# Side-chain swaps in a minibinder against a Turicibacter PTS sugar transporter

The surface covered by the binder combined an exposed strand edge, a tyrosine on that strand and an adjoining hydrophobic patch formed by helices. It belonged to a PTS sugar transporter from Turicibacter, and the sequence used may represent one domain of that protein.

Target sequence: MRMYQIKFHSIEDVKAFVNIANHYGYEIQLQRDAYQVDAKSILGVLSLGIGVPMTVLAYTLNASALKRELTSYLI

Starting minibinder, 84 residues: SAEETKKQIEEAIEELIELGKKYGDPEPELYKILPDGKRVAAVIIRADGTYTFNGDPEYFTEQDLKDILQNLKNAINALKEELQ

Here is the predicted structure of the unmutated complex.
Amino acid sequence: MRMYQIKFHSIEDVKAFVNIANHYGYEIQLQRDAYQVDAKSILGVLSLGIGVPMTVLAYTLNASALKRELTSYLI
Amino acid sequence: SAEETKKQIEEAIEELIELGKKYGDPEPELYKILPDGKRVAAVIIRADGTYTFNGDPEYFTEQDLKDILQNLKNAINALKEELQ
Repeated sequence: MRMYQIKFHSIEDVKAFVNIANHYGYEIQLQRDAYQVDAKSILGVLSLGIGVPMTVLAYTLNASALKRELTSYLI
Repeated sequence: SAEETKKQIEEAIEELIELGKKYGDPEPELYKILPDGKRVAAVIIRADGTYTFNGDPEYFTEQDLKDILQNLKNAINALKEELQ
């Protein structure tokens, strides 16, 4: 499992992130504090909010392609 | 109160389901992560428009219920702005 810290600045960032997450066949979760949602569900991701730090949990051994696509959101 | 907050959560879930029909992604799942790392499903919304809401006080404090309600309101507000 690989972990990344990210932040969204707009709904457009959320839409792009969810689209990126849907490119990968492995499980990707998004966590804020104690709450976790499927990163592939836009409604789930929107429920965590915008403008706050979150953790991406990528359930794979090699997430380098995902990390590269997430560069704009990394903090 | 916890009962009032639970009622508000169910109303919010039903509103989110209705908005999700317009947006085409009606299947959010929200989990709470316990201190031991286990996940407890708080809200599950299914493709047929049904839902499960778990307010069991063994796992969810009154503050957790308020947090869940705010999470649902965040999603509702974002979708309303997008659809306008």

All structures and outcomes described here were computed rather than measured. Each mutant was made from the best design so far, called the incumbent, and compared with it. Target residues are labelled as such throughout, and all others belong to the binder.

## The strand edge and the second helix

The first mutant combined Leu30Val in the binder's first strand with Glu81Met in its second helix. Leu30 had rested against target Tyr35, while Glu81 grazed target Ile11. The pair was predicted to destabilize the complex greatly. Val30 touched target Val37 instead, and Met81 found no steady partner. Valine may have been too short to reach the tyrosine, although its effect was not isolated.

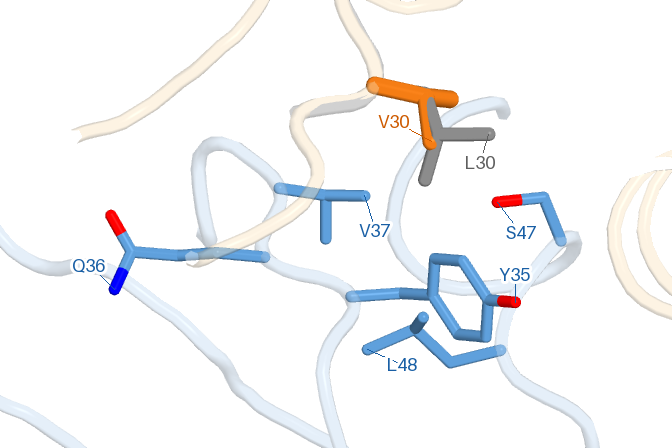
Leu30Val near target Tyr35 and Val37, with the old side chain in gray, the new one in orange and target residues in blue. In every panel, a dashed line is a polar contact in that particular model; the text follows the consensus of the predictions, so the two can differ.

Leu30Thr replaced the same leucine, alongside Ala78Phe at a helix position facing target Ile11 and Leu46. A large destabilization was predicted. Thr30 also shifted to target Val37. Phe78 additionally reached target Lys15 and Ile42, but Ala75 lost target Leu46 and Ser47, and Lys32 lost target Tyr35. The bulky ring may have propped the helix away from the surface.

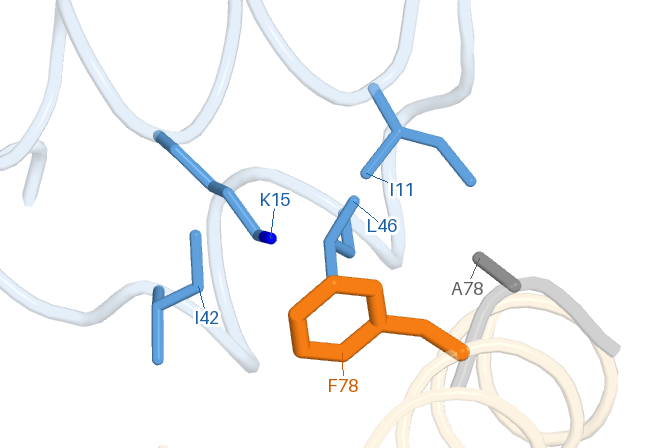
Ala78Phe among target Ile11, Lys15, Ile42 and Leu46.

Next came Ile33Leu and Leu79Phe. Ile33 had formed a backbone hydrogen bond with target Ala34 and contacted target Gln36, while Leu79 lay against target Leu43 and Leu46. This mutant was predicted to destabilize the complex. Leu33 kept the strand contacts and added target Gln31, whereas Phe79 retained only target Leu43, suggesting that a flat ring fitted the two leucines less well.

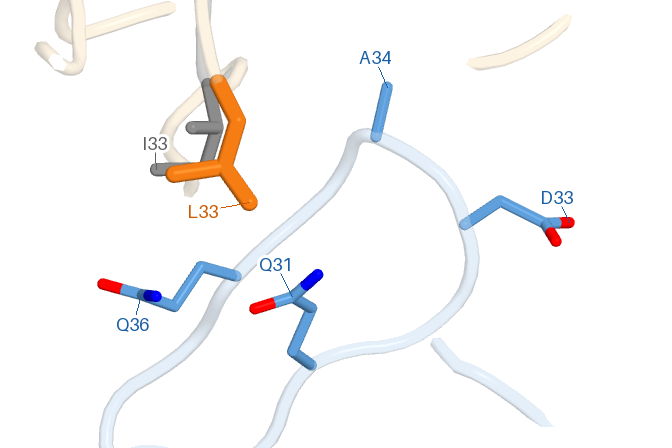
Ile33Leu beside target Gln31, Ala34 and Gln36.

Asp67Pro and Ala78Ser both altered the second helix, where Asp67 hydrogen-bonded to target Tyr35 and Ala78 met target Ile11 and Leu46. The prediction was a less stable complex. Pro67 still touched the tyrosine, now joined by Ile68, but the hydrogen bond was gone. Proline may also have strained the helix, and Ser78 brought a hydroxyl to the same nonpolar neighbours.

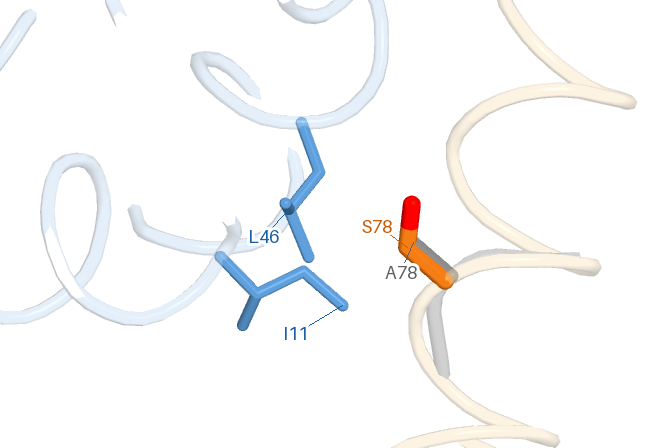
Ala78Ser facing target Ile11 and Leu46.

Ile68Glu and Glu81Lys changed helix residues that only brushed target Tyr35 and Ile11, respectively. Together they were predicted to destabilize the complex severely. Neither new side chain held a steady contact, and both Asp64 and Asp67 lost their hydrogen bonds to target Tyr35. Another carboxylate beside these aspartates may have disrupted their arrangement through repulsion.

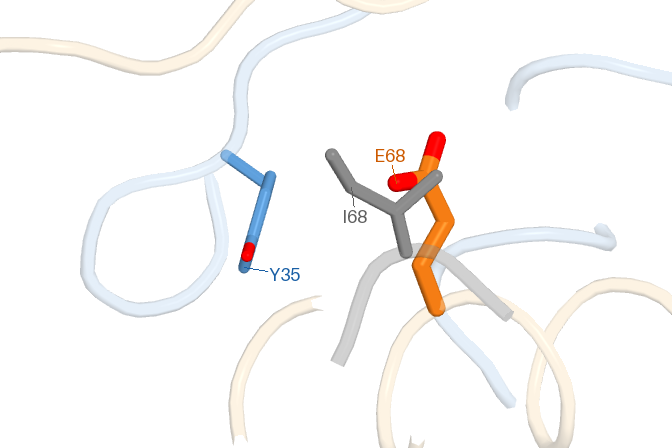
Ile68Glu near target Tyr35.

The following mutant paired Lys38Glu, at a second-strand position with no steady target contact, with Asn71Leu, where asparagine had touched target Ser47. It was predicted to stabilize the complex and became the incumbent, carrying both swaps forward. Leu71 bridged target Tyr35, Ser47 and Leu48, although Leu30 lost target Tyr35 and Leu79 lost target Leu46. Hydrophobic packing between the target's strand and helix was a plausible cause, but a contribution from Glu38, which still lacked a partner, could not be excluded.

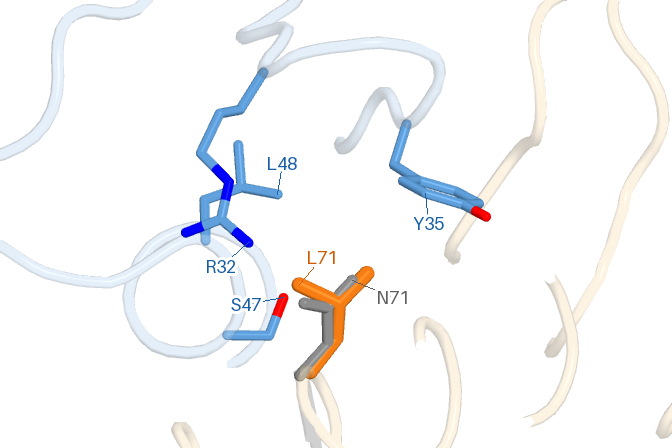
Asn71Leu among target Tyr35, Ser47 and Leu48.

## The hydrophobic patch and the tyrosine site

Tyr23Arg in the first helix accompanied Asp25Ser in the following loop. Tyr23 had skimmed target Lys15, and Asp25 had covered target Ile42 and Leu43. Destabilization was predicted. Arg23 only just reached target Ile42, and Ser25 made no lasting contact, which probably left the hydrophobic patch more exposed.

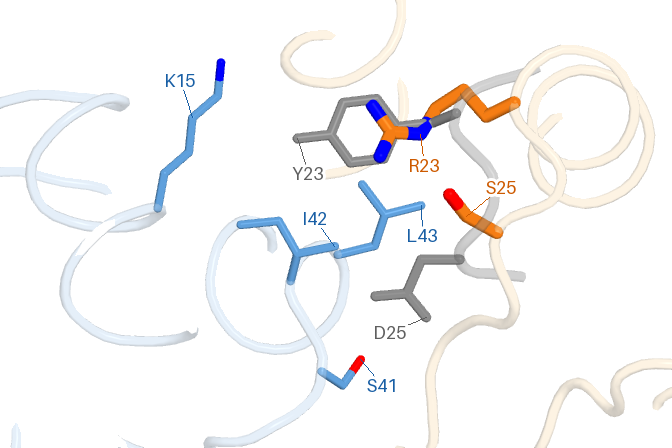
Tyr23Arg and Asp25Ser near target Lys15, Ile42 and Leu43.

Ile68Val shortened a residue at the fringe of target Tyr35, while Asn74Ser replaced one that hydrogen-bonded to the backbone of target Ser47. These swaps were predicted to destabilize the complex. Ser74 kept the contact without the bond. Val68 and Leu30 settled against target Tyr35, but Asp64 and Asp67 no longer bonded to it. The added packing apparently did not repay the lost polar interactions.

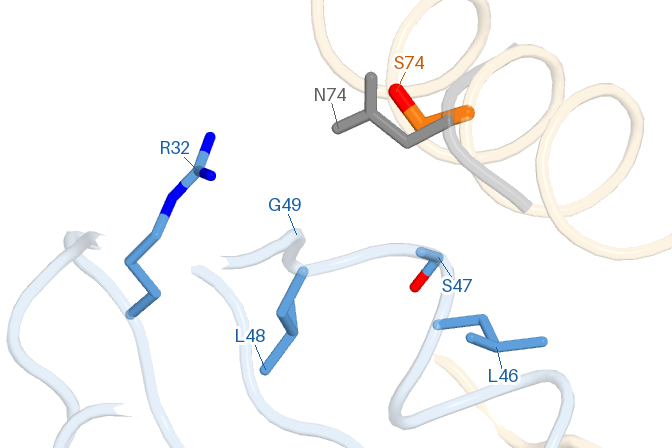
Asn74Ser beside target Leu46, Ser47 and Leu48.

Asp64Pro removed a side chain bonded to target Tyr35, and Ala75Leu enlarged one seated on target Leu46 and Ser47. The modelled complex was strongly destabilized. Pro64 bonded to the tyrosine through its backbone, and Leu75 added target Leu43, so the contacts alone did not explain the result. Crowding at position 75 was one possibility.

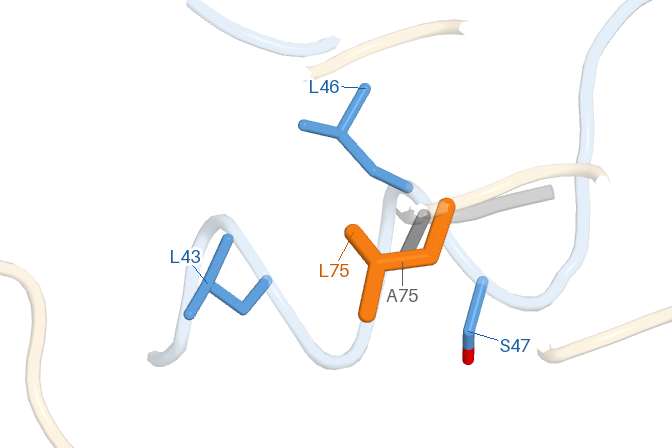
Ala75Leu against target Leu43, Leu46 and Ser47.

Ala75Arg changed the same alanine, together with Lys32His at a strand position lying against target Tyr35. The pair was predicted to destabilize the complex greatly, and no reliable binding arrangement emerged. New contacts therefore could not be assigned, though a long, charged side chain may have been hard to accommodate at position 75.

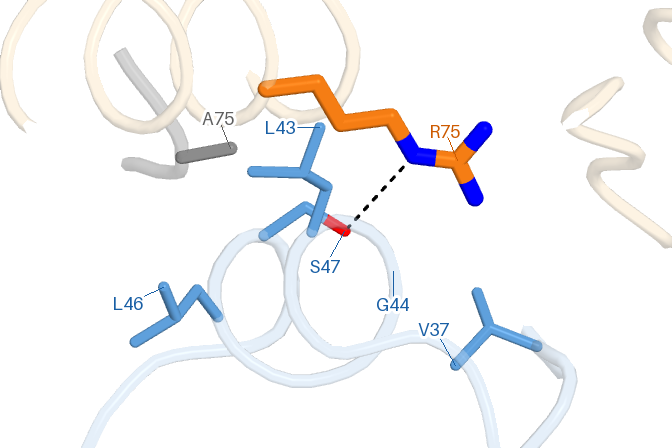
Ala75Arg with target Leu43, Leu46 and Ser47.

Tyr31Glu was combined with Ala78Gly. Tyr31 had leaned on target Gln36 and paired with its backbone, while Ala78 touched target Leu46. Severe destabilization was predicted, with the binder's placement too uncertain to define contacts. Losing the aromatic ring may have weakened the strand pairing, and glycine may have loosened the helix.

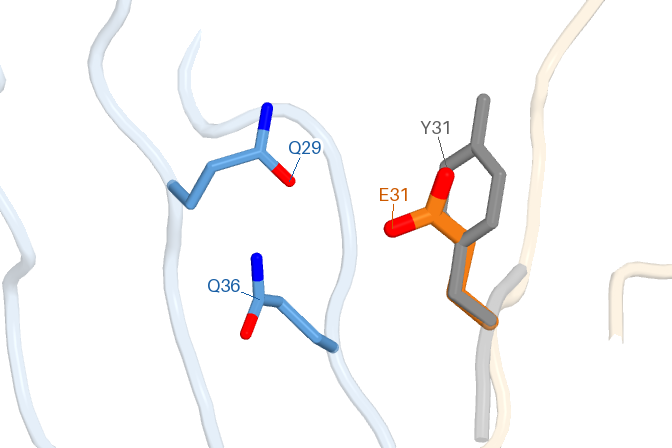
Tyr31Glu with target Gln29 and Gln36.

Asp25Ser returned with Tyr23Leu, again altering the loop's contact with target Ile42 and Leu43 and the first helix's slight contact with target Lys15. This combination was predicted to destabilize the complex. Leu23 had no steady partner and Ser25 only grazed the patch, again suggesting a loss of coverage.

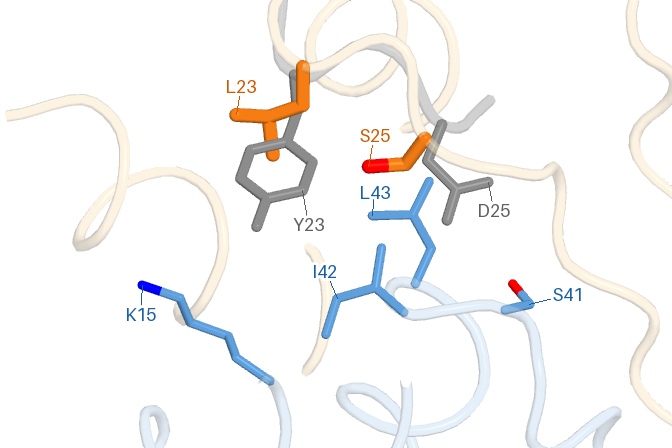
Tyr23Leu and Asp25Ser near target Lys15, Ile42 and Leu43.

Another mutant joined Asp25Ser, over target Ile42 and Leu43, to Pro28Met, where the first-strand proline had touched target Leu43. It was predicted to stabilize the complex greatly, and both swaps entered the incumbent. Ser25 made only glancing contacts, but Met28 covered target Leu43 and Gly44, and Leu79 regained target Leu46. Glu29 formed a backbone hydrogen bond with target Asp38 despite their like charges. Replacing the rigid proline may have let the strand pair further along the target's edge. The earlier Asp25Ser mutants were consistent with that reading, although Pro28Met was never tried alone.

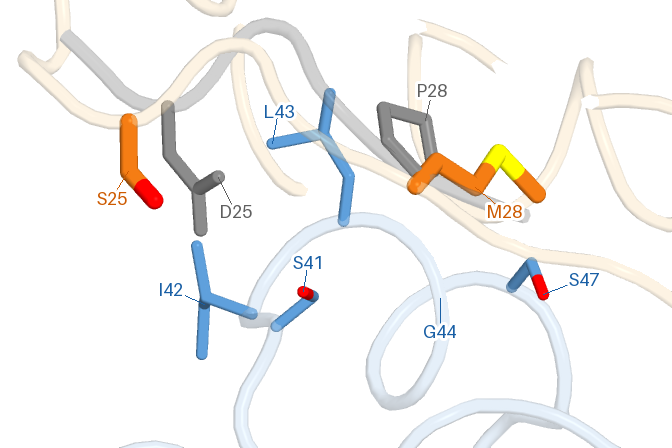
Pro28Met and Asp25Ser beside target Ile42, Leu43 and Gly44.

## The polar rim and the outer surface

Arg39Tyr and Ile68Met followed. From the second strand, Arg39 had formed a salt bridge with target Glu27 and hydrogen bonds with target Gln29 and Gln36, while Ile68 brushed target Tyr35. The swaps were predicted to destabilize the complex. Tyr39 scarcely reached target Gln36, Met68 remained marginal, and Asp64 and Asp67 lost their bonds to target Tyr35. These polar losses probably outweighed gains elsewhere, including a backbone hydrogen bond from binder Glu27 to target Ser41.

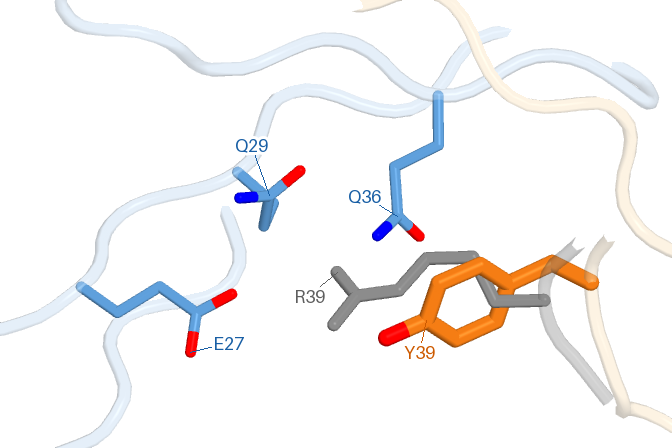
Arg39Tyr facing target Glu27, Gln29 and Gln36.

Ile33Leu, beside target Ala34 and Gln36, was then paired with Asn74Glu, at the residue bonded to the backbone of target Ser47. Predicted stability was essentially unchanged, and the incumbent stayed. Leu33 kept its backbone bond while trading target Gln36 for target Gln31. Glu74 lost its hydrogen bond but touched target Ser47 and Gly49, so gains and losses may have balanced.

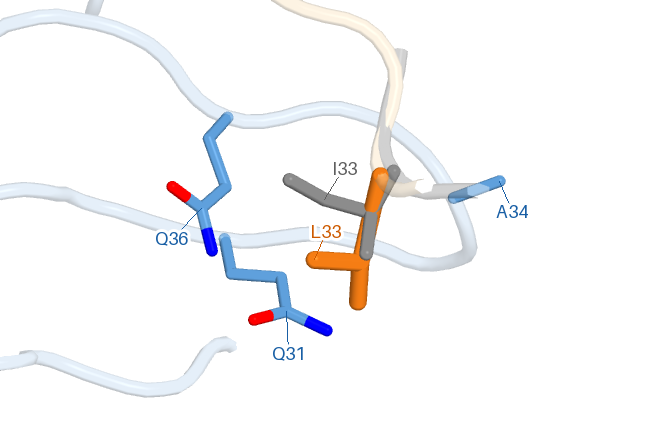
Ile33Leu among target Gln31, Ala34 and Gln36.

Ser1Met at the amino terminus and Asn54Thr in the third strand changed residues without steady target contacts. They were predicted neither to stabilize nor to destabilize the complex appreciably, and were not kept. Neither new residue engaged the target, which likely explained the indifference.

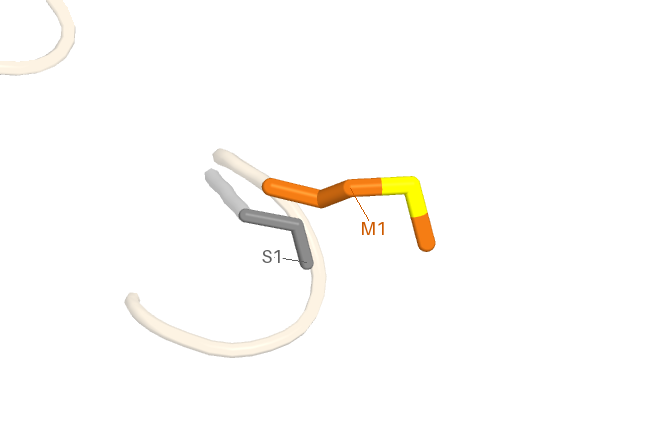
Ser1Met, with no target residue close enough to be drawn.

## The interface as a whole

The best design carried Asp25Ser, Pro28Met, Lys38Glu and Asn71Leu. It was predicted to form a far more stable complex than the starting design, with a confidently modelled interface.

Final sequence: SAEETKKQIEEAIEELIELGKKYGSPEMELYKILPDGERVAAVIIRADGTYTFNGDPEYFTEQDLKDILQLLKNAINALKEELQ

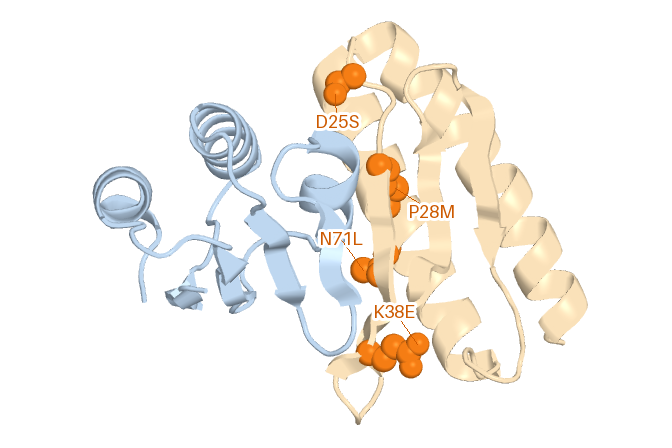
The final complex, with the target in pale blue, the binder in pale orange and side chains that differ from the start as orange spheres.

The predictions favored a binder strand whose positions 29, 31 and 33 paired with the backbone of target Asp38, Gln36 and Ala34. They also favored hydrophobic side chains nearby: methionine at 28 over target Leu43 and Gly44, leucine at 71 between target Tyr35 and Leu48, and leucine at 79 against target Leu43 and Leu46. Alanine suited positions 75 and 78, where the helix met target Leu46. The preferred polar contacts were Asp64 and Asp67 bonded to target Tyr35, and Arg39 engaging target Glu27, Gln29 and Gln36.

Because swaps came in pairs, individual liabilities remained inferences. The predictions disfavored mutants that replaced either alanine, put valine or threonine at 30 or phenylalanine at 79, removed Tyr23 or Tyr31, introduced proline into the second helix, or lost Arg39. They also argued against changing Ile68, since every replacement tried coincided with loss of the aspartate hydrogen bonds to target Tyr35.